Researcher: The target is a bacterial DUF4911 domain-containing protein: MPINETKIYHIKVIRNDISYLRWTIESYDGMAVVSTLDPKAALLEIKVAAGCENIFINLIRSLIQHEHIQIDLGCNIL

The starting nanobody, numbered sequentially rather than by an antibody scheme, is: QVQLQESGGGLVQAGGSLRLSCAASGSTSGITSMGWYRQAPGKQREFVAISGNNAILEAGSVKGRFTISRDNAKNTVYLQMNSLEPEDTAVYYCNVYIRNRNYWGQGTQVTVSA

The predicted pose of the binder on its target:
């Protein structure tokens, strides 16, 4: 049964980490879809599947709080 | 010790604006994020926005009406709240993350009347 209730979040990345962030979020099967709203402002819109909101928020908070949003050469090996 | 001082709440009519402030003092070296949650009566506390050193995350439910910002010289986070609606009525809590610990403010009441 398709889920019709997605939740929307906006991420503005101060450094140029858009590719890393998109890849990391989309590696979680069925959790979220990332759209780039403004590549110059590094503004992303993320539509999160119903029931995945807490997982998504916890992931992004962890990346922000531990400063993993900056580009790291190891991030692409996940 | 870390102390958080929240201010800027109050009563406002629908369509109005408020600016919340939260200043961190004490042992504040190593702040990596500051943010806002809110809790309406009878509901679970919900995420509003977080500002890290390199990124900002905002809930889509506030849809460009709220803007988080920081003044790092003052260790202060702000929430500019525009186009307020009655459903924004809640206690707003400041959250600050310092050296692997979360600190929470006491909460400030925001009430939006029709």
């Amino acid at each position: 049964m398709p889920i019709n209730e997605t939740k929307i979040y906006h991420i503005k990345v101060i450094r140029n980490d858009i590719s890393y962030l998109r890849w990391t979020i989309e590696s979680y099967d069925g959790m979220a879809v990332v759209s780039t709203l403004d590549p110059k402002a590094a503004l992303l819109e993320i539509k999160v599947a119903a029931g995945c909101e807490n997982i998504f928020i916890n992931l992004i908070r962890s990346l922000i709080q531990h400063e993993h949003i900056q580009i790291d050469l190891g991030c692409n090996i996940l | 010790q870390v102390q958080l001082q929240e201010s800027g709440g109050g009563l406002v009519q629908a369509g109005g604006s408020l600016r919340l402030s939260c200043a961190a003092s004490g042992s504040t070296s190593g702040i990596t994020s500051m943010g806002w949650y809110r809790q309406a009566p009878g509901k679970q506390r919900e995420f509003v926005a977080i500002s890290g050193n390199n990124a900002i995350l905002e809930a889509g439910s506030v849809k460009g009406r709220f803007t988080i910002s920081r003044d790092n010289a003052k260790n202060t986070v702000y929430l500019q709240m525009n186009s307020l609606e009655p459903e924004d009525t809640a206690v707003y809590y400041c959250n600050v993350y310092i050296r692997n610990r979360n600190y929470w403010g006491q909460g400030t009441q925001v009430t939006v009347s029709a």

How does it sit?

Modeller: Every structure and outcome here is computed, with no experimental backing. The binder's Ile56, Glu58 and Gly60 pair backbone to backbone with a target strand at Lys12, His10 and Ile8. Binder Leu57 rests against the target's Ile11, Phe56 and Ile60, and framework Phe47 against its Tyr9 and Ile57. CDR3 reaches a target helix around Arg61 and Gln65.

Researcher: The first round combines I31T, E58Y and I98R. Stronger binder or weaker?

Modeller: Much weaker, by prediction. Binder Ile31 in CDR1 and Ile98 in CDR3 have no steady contact beforehand, while Glu58 in CDR2 pairs with target His10. The variant has no reliable placement, and the edits can't be separated.

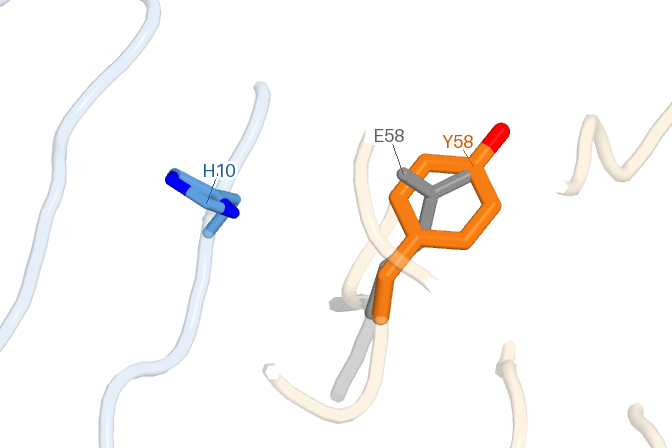
E58Y overlaid on the earlier pose near target His10, with the old side chain gray, the new orange and target residues blue. Throughout, dashed lines are the polar contacts of just the one model drawn; a bond that most other predictions lack is treated as absent in the text.

Researcher: What is the net effect of N53R, N54R and A55L in CDR2?

Modeller: A predicted gain, so this becomes the working design. Asn53 only grazes target Ile14, whereas Arg53 forms a salt bridge with Glu67. Arg54 gives up a backbone bond to Ile14 but packs against it and bridges to Asp17. Ala55 meets just Ile64, while Leu55 also reaches Ile11, Val13, Leu21 and Ile60. Matching charges and filling a hydrophobic pocket plausibly both help.

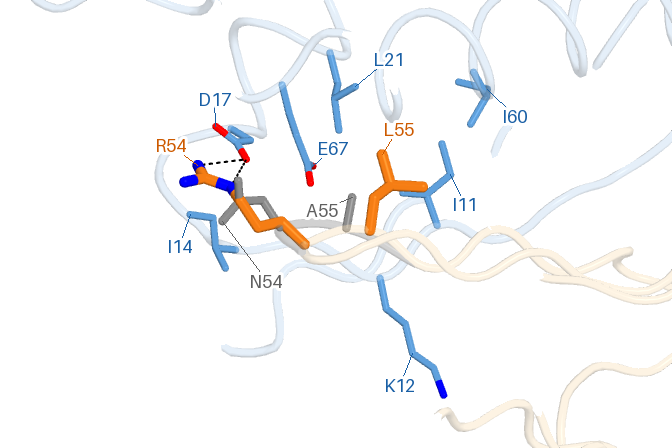
N54R and A55L with target Ile11, Ile14, Asp17, Leu21, Ile60 and Glu67.

Researcher: Do I56S, N95S and Y97S undermine the working design?

Modeller: Yes, predicted binding falls sharply, with no dependable pose. In the working design, Ile56 pairs with target Lys12, Asn95 brushes Arg61 and Tyr97 lies against Gln65. The serines may remove too much packing surface, or weaken the strand, a shape isoleucine favors.

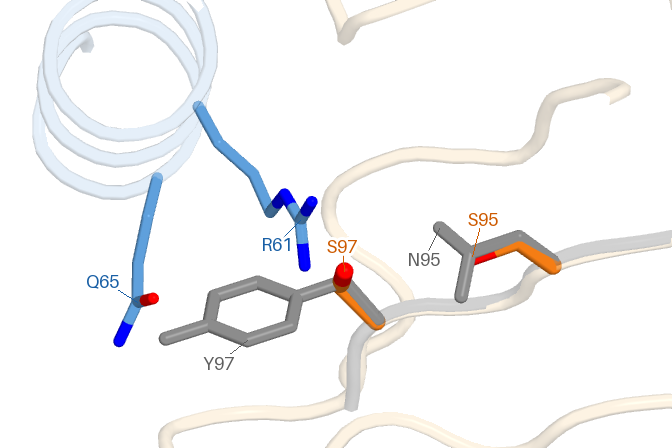
Y97S and N95S overlaid on the earlier pose near target Arg61 and Gln65.

Researcher: Is the variant with I31T and S33A in CDR1 stronger or weaker?

Modeller: Stronger in the prediction, and both carry forward. Thr31 gains a faint contact with target His68, and Ala33 grazes Ile64 as serine does. Binder Arg54 picks up a salt bridge to Glu67, while Thr32 leaves Gln65. Alanine may suit a hydrophobic neighbor better, but these small shifts explain little.

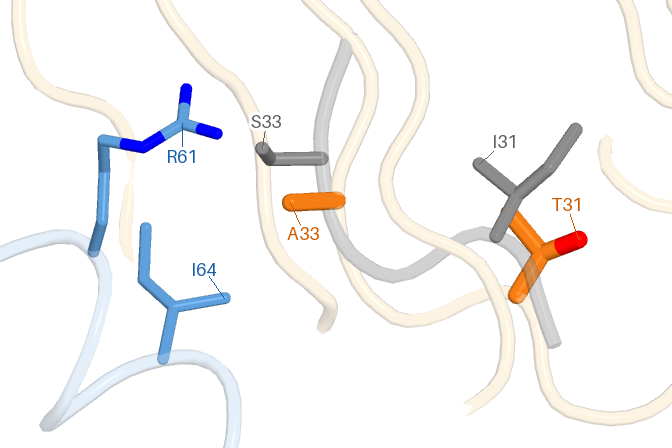
S33A and I31T with target Arg61 and Ile64.

Researcher: What do A33S, I50Q and L57I do overall?

Modeller: They bring a large predicted loss, and the binder finds no clear placement. Before the edits, Ala33 skims target Ile64, Ile50 packs against Arg61 and Ile64, and Leu57 against Tyr9, Ile11, Phe56 and Ile60. Polar groups beside Ile64 could be costly, as could isoleucine's different branching at 57.

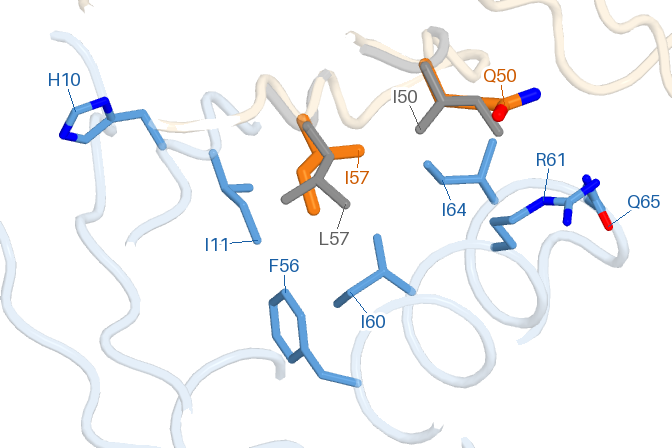
L57I and I50Q with target Ile11, Phe56, Ile60, Arg61 and Ile64.

Researcher: Does A59I in CDR2 undermine the working design?

Modeller: Yes, it is predicted to bind less well. Ala59 lightly touches target Ile8 and Tyr9. Isoleucine packs against Tyr9, but binder Arg54 loses its bridge to Glu67. Extra bulk beside the paired strand may shift the fit.

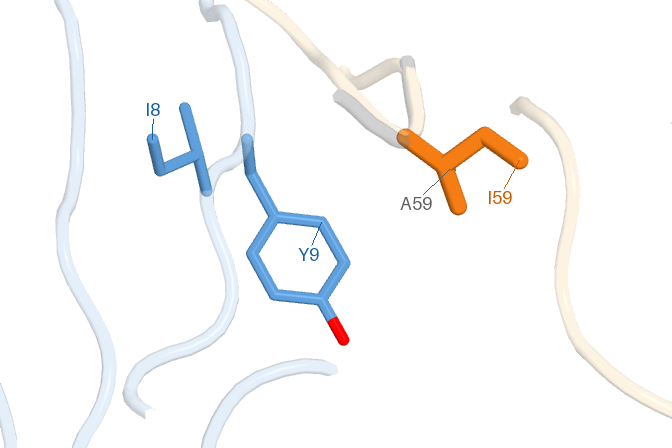
A59I with target Ile8 and Tyr9.

Researcher: Is R101T in CDR3 stronger or weaker?

Modeller: Neither; predicted binding is about equal, so Arg101 stays. Neither side chain contacts the target steadily. Binder Thr32 regains target Gln65, and Arg54 again loses Glu67, so that bridge alone probably doesn't explain the previous round.

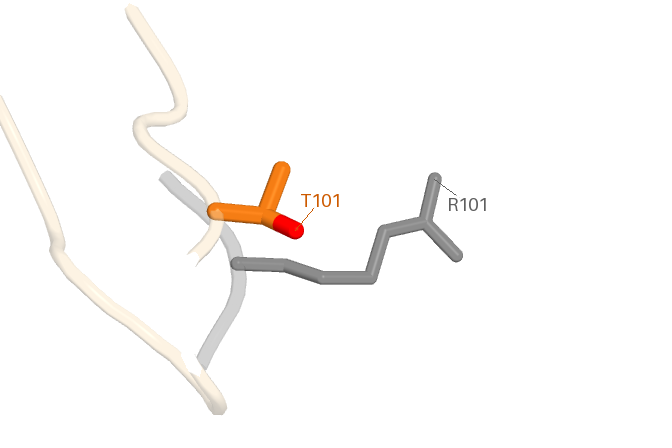
R101T, with no target residue close enough to draw.

Researcher: What is the net effect of I50L, R53N and Y97R?

Modeller: A heavy predicted loss, with no trustworthy pose. The edits replace Ile50 against target Arg61 and Ile64, Arg53 now loosely near Glu67 and His68, and Tyr97 against Gln65. An arginine at 97 might repel the target's Arg61, though no edit is isolated.

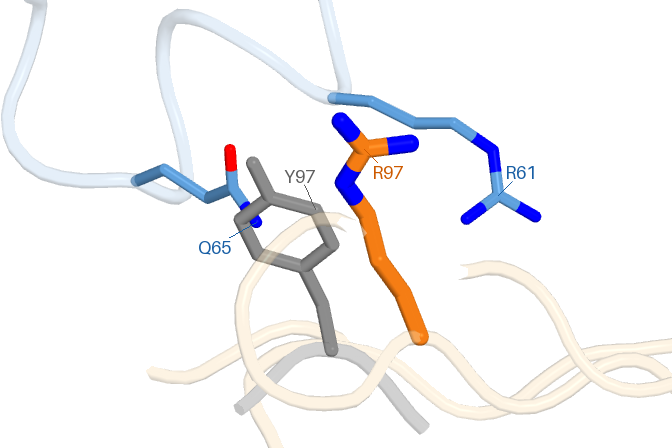
Y97R with target Arg61 and Gln65.

Researcher: Do I56Y and E58H undermine the working design?

Modeller: Yes, severely, in the prediction. Both positions make backbone bonds, to target Lys12 and His10, and the variant has no settled pose. Such bonds don't require particular side chains, but bulky rings may crowd the paired strands.

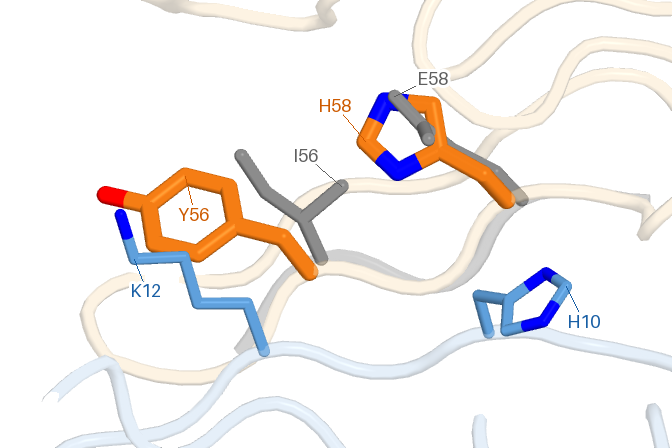
I56Y and E58H with target His10 and Lys12.

Researcher: Does T32A in CDR1 make a stronger binder or a weaker one?

Modeller: A stronger one, as modelled, and it joins the working design. Thr32 at this point rests on target His68, whereas Ala32 just brushes Ile64. Binder Ala33 now packs against Ile64 and Tyr97 against Arg61, although the Arg54 bridge to Glu67 and the Asn95 bond to Arg61 go. A smaller residue may let the loop settle against the helix.

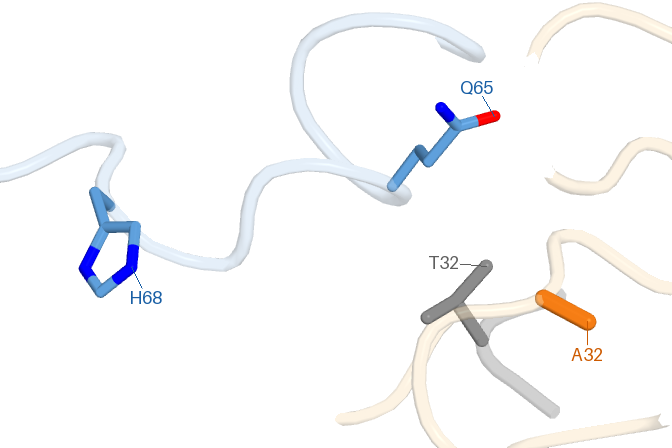
T32A with target Gln65 and His68.

Researcher: What is the net effect of N102D in CDR3?

Modeller: Essentially none is predicted, so it isn't kept. A hydrogen bond to target Arg61 becomes a salt bridge. Perhaps the cost of drawing a charge out of water offsets the attraction.

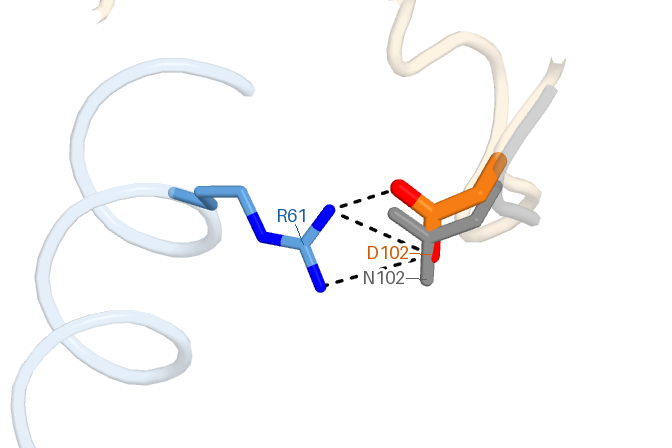
N102D with target Arg61.

Researcher: Does N102D together with I98R undermine the working design?

Modeller: No, the prediction says it builds on it, and both are kept. Asp102 again bridges to target Arg61, and Arg98 only skims Gln65, like the isoleucine before it. Elsewhere, binder Thr31 packs against His68, Arg54 against Ile14, and Arg53 makes a backbone hydrogen bond with Glu67. Since N102D alone is neutral, Arg98 seems to make the difference, perhaps indirectly or in concert with Asp102.

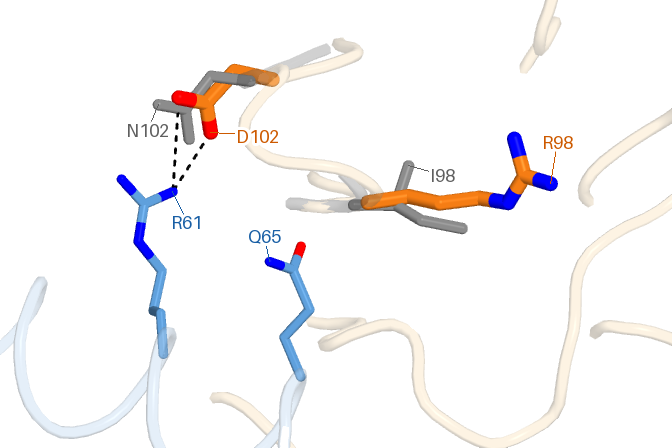
N102D and I98R with target Arg61 and Gln65.

Researcher: With L55I and L57A in CDR2, is the binder stronger or weaker?

Modeller: Weaker, by prediction. Ile55 keeps target Val13 and Ile64 but trades Ile11, Leu21 and Ile60 for Leu63 and Glu67. Ala57 makes only glancing contacts, losing leucine's hold on Tyr9 and Phe56. The hydrophobic patch is probably underfilled, and binder Arg99 and Asn100 also lose backbone bonds with Gln65.

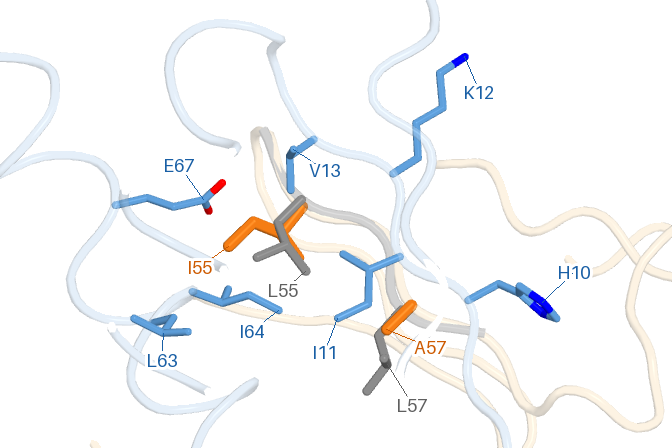
L55I and L57A with target Ile11, Val13, Leu63, Ile64 and Glu67.

Researcher: What do E58D and Y97S do on balance?

Modeller: They cause a large predicted loss. Asp58 keeps the backbone bond to target His10. Ser97 hydrogen-bonds to Arg61 where tyrosine packs against it, and binder Asn95 bonds to it too, but Asn100 lets go of Gln65 and Thr31 of His68. Polar bonds may be a poor substitute for the ring, though the shorter side chain at 58 could contribute.

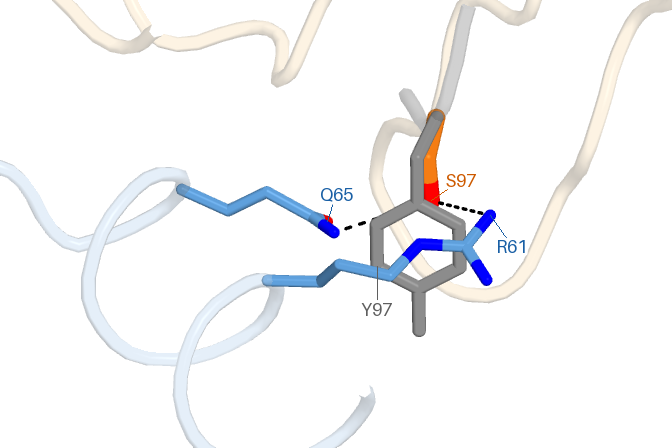
Y97S with target Arg61 and Gln65.

Researcher: Do R53G and R98V undermine the working design?

Modeller: Yes, predicted binding drops. Gly53 loses the backbone bond with target Glu67 and merely grazes Ile64. Val98 skims Gln65 as arginine does, and binder Thr31 gains packing there. Glycine may loosen CDR2, or the design may miss either positive charge.

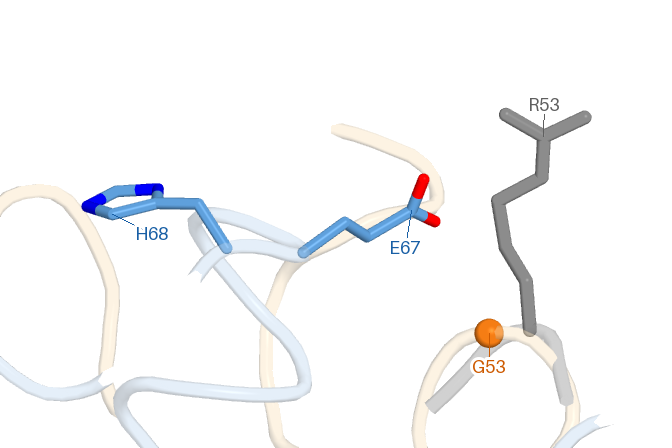
R53G with target Glu67 and His68.

Researcher: Is D102W in CDR3 stronger or weaker?

Modeller: Far weaker in the prediction. The salt bridge to target Arg61 goes, and no convincing pose remains. Since neutral asparagine also serves here, tryptophan's bulk or loss of polarity is a likelier cause than charge alone.

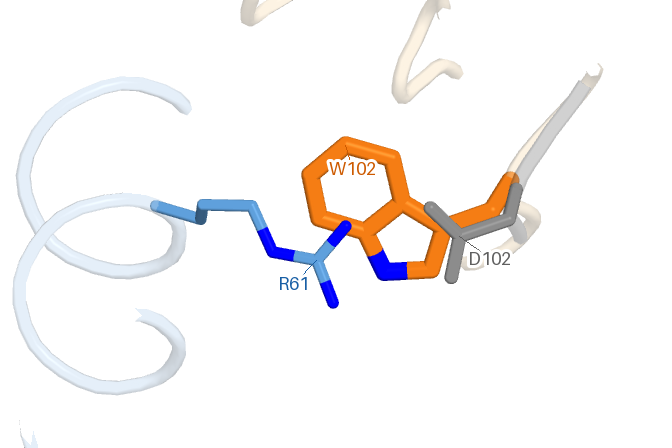
D102W overlaid on the earlier pose near target Arg61.

Researcher: Which design comes out best?

Modeller: The one carrying I31T, T32A, S33A, N53R, N54R, A55L, I98R and N102D. It is predicted to bind far better than the start, with moderate confidence in its interface: QVQLQESGGGLVQAGGSLRLSCAASGSTSGTAAMGWYRQAPGKQREFVAISGRRLILEAGSVKGRFTISRDNAKNTVYLQMNSLEPEDTAVYYCNVYRRNRDYWGQGTQVTVSA

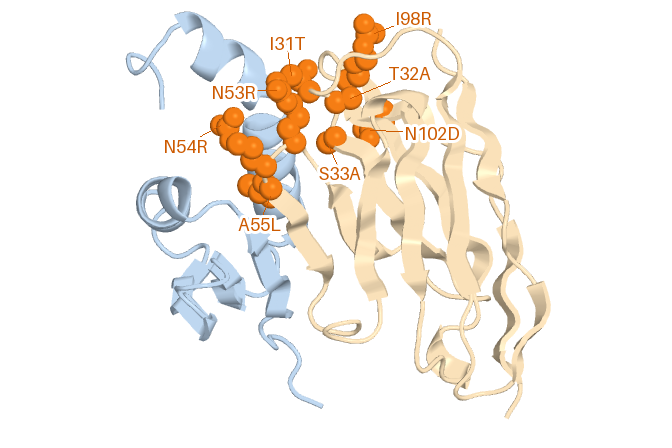
The final complex, with the target pale blue, the binder pale orange and side chains changed from the start as orange spheres.

Researcher: What does this target want from a binder?

Modeller: The predictions favor a strand through binder Ile56, Glu58 and Gly60, paired with the target's strand from Ile8 to Lys12. Leucines at binder 55 and 57 fill the hydrophobic patch around target Ile11 and Ile60, flanked by binder Phe47 and Ile50. Arginines at 53 and 54 suit the target's acidic Glu67 and Asp17, and small residues at 31 to 33 suit its helix near Ile64 and His68. In CDR3, the predictions favor Tyr97 and a small polar residue at 102 against target Arg61, with Arg98 alongside Asp102, while binder Arg99 and Asn100 hold Gln65.

They disfavor bulky replacements at binder 59 and 102. Every variant that alters Ile50, Ile56, Leu57, Glu58 or Tyr97 also fares worse, so those are best preserved, although none is changed on its own.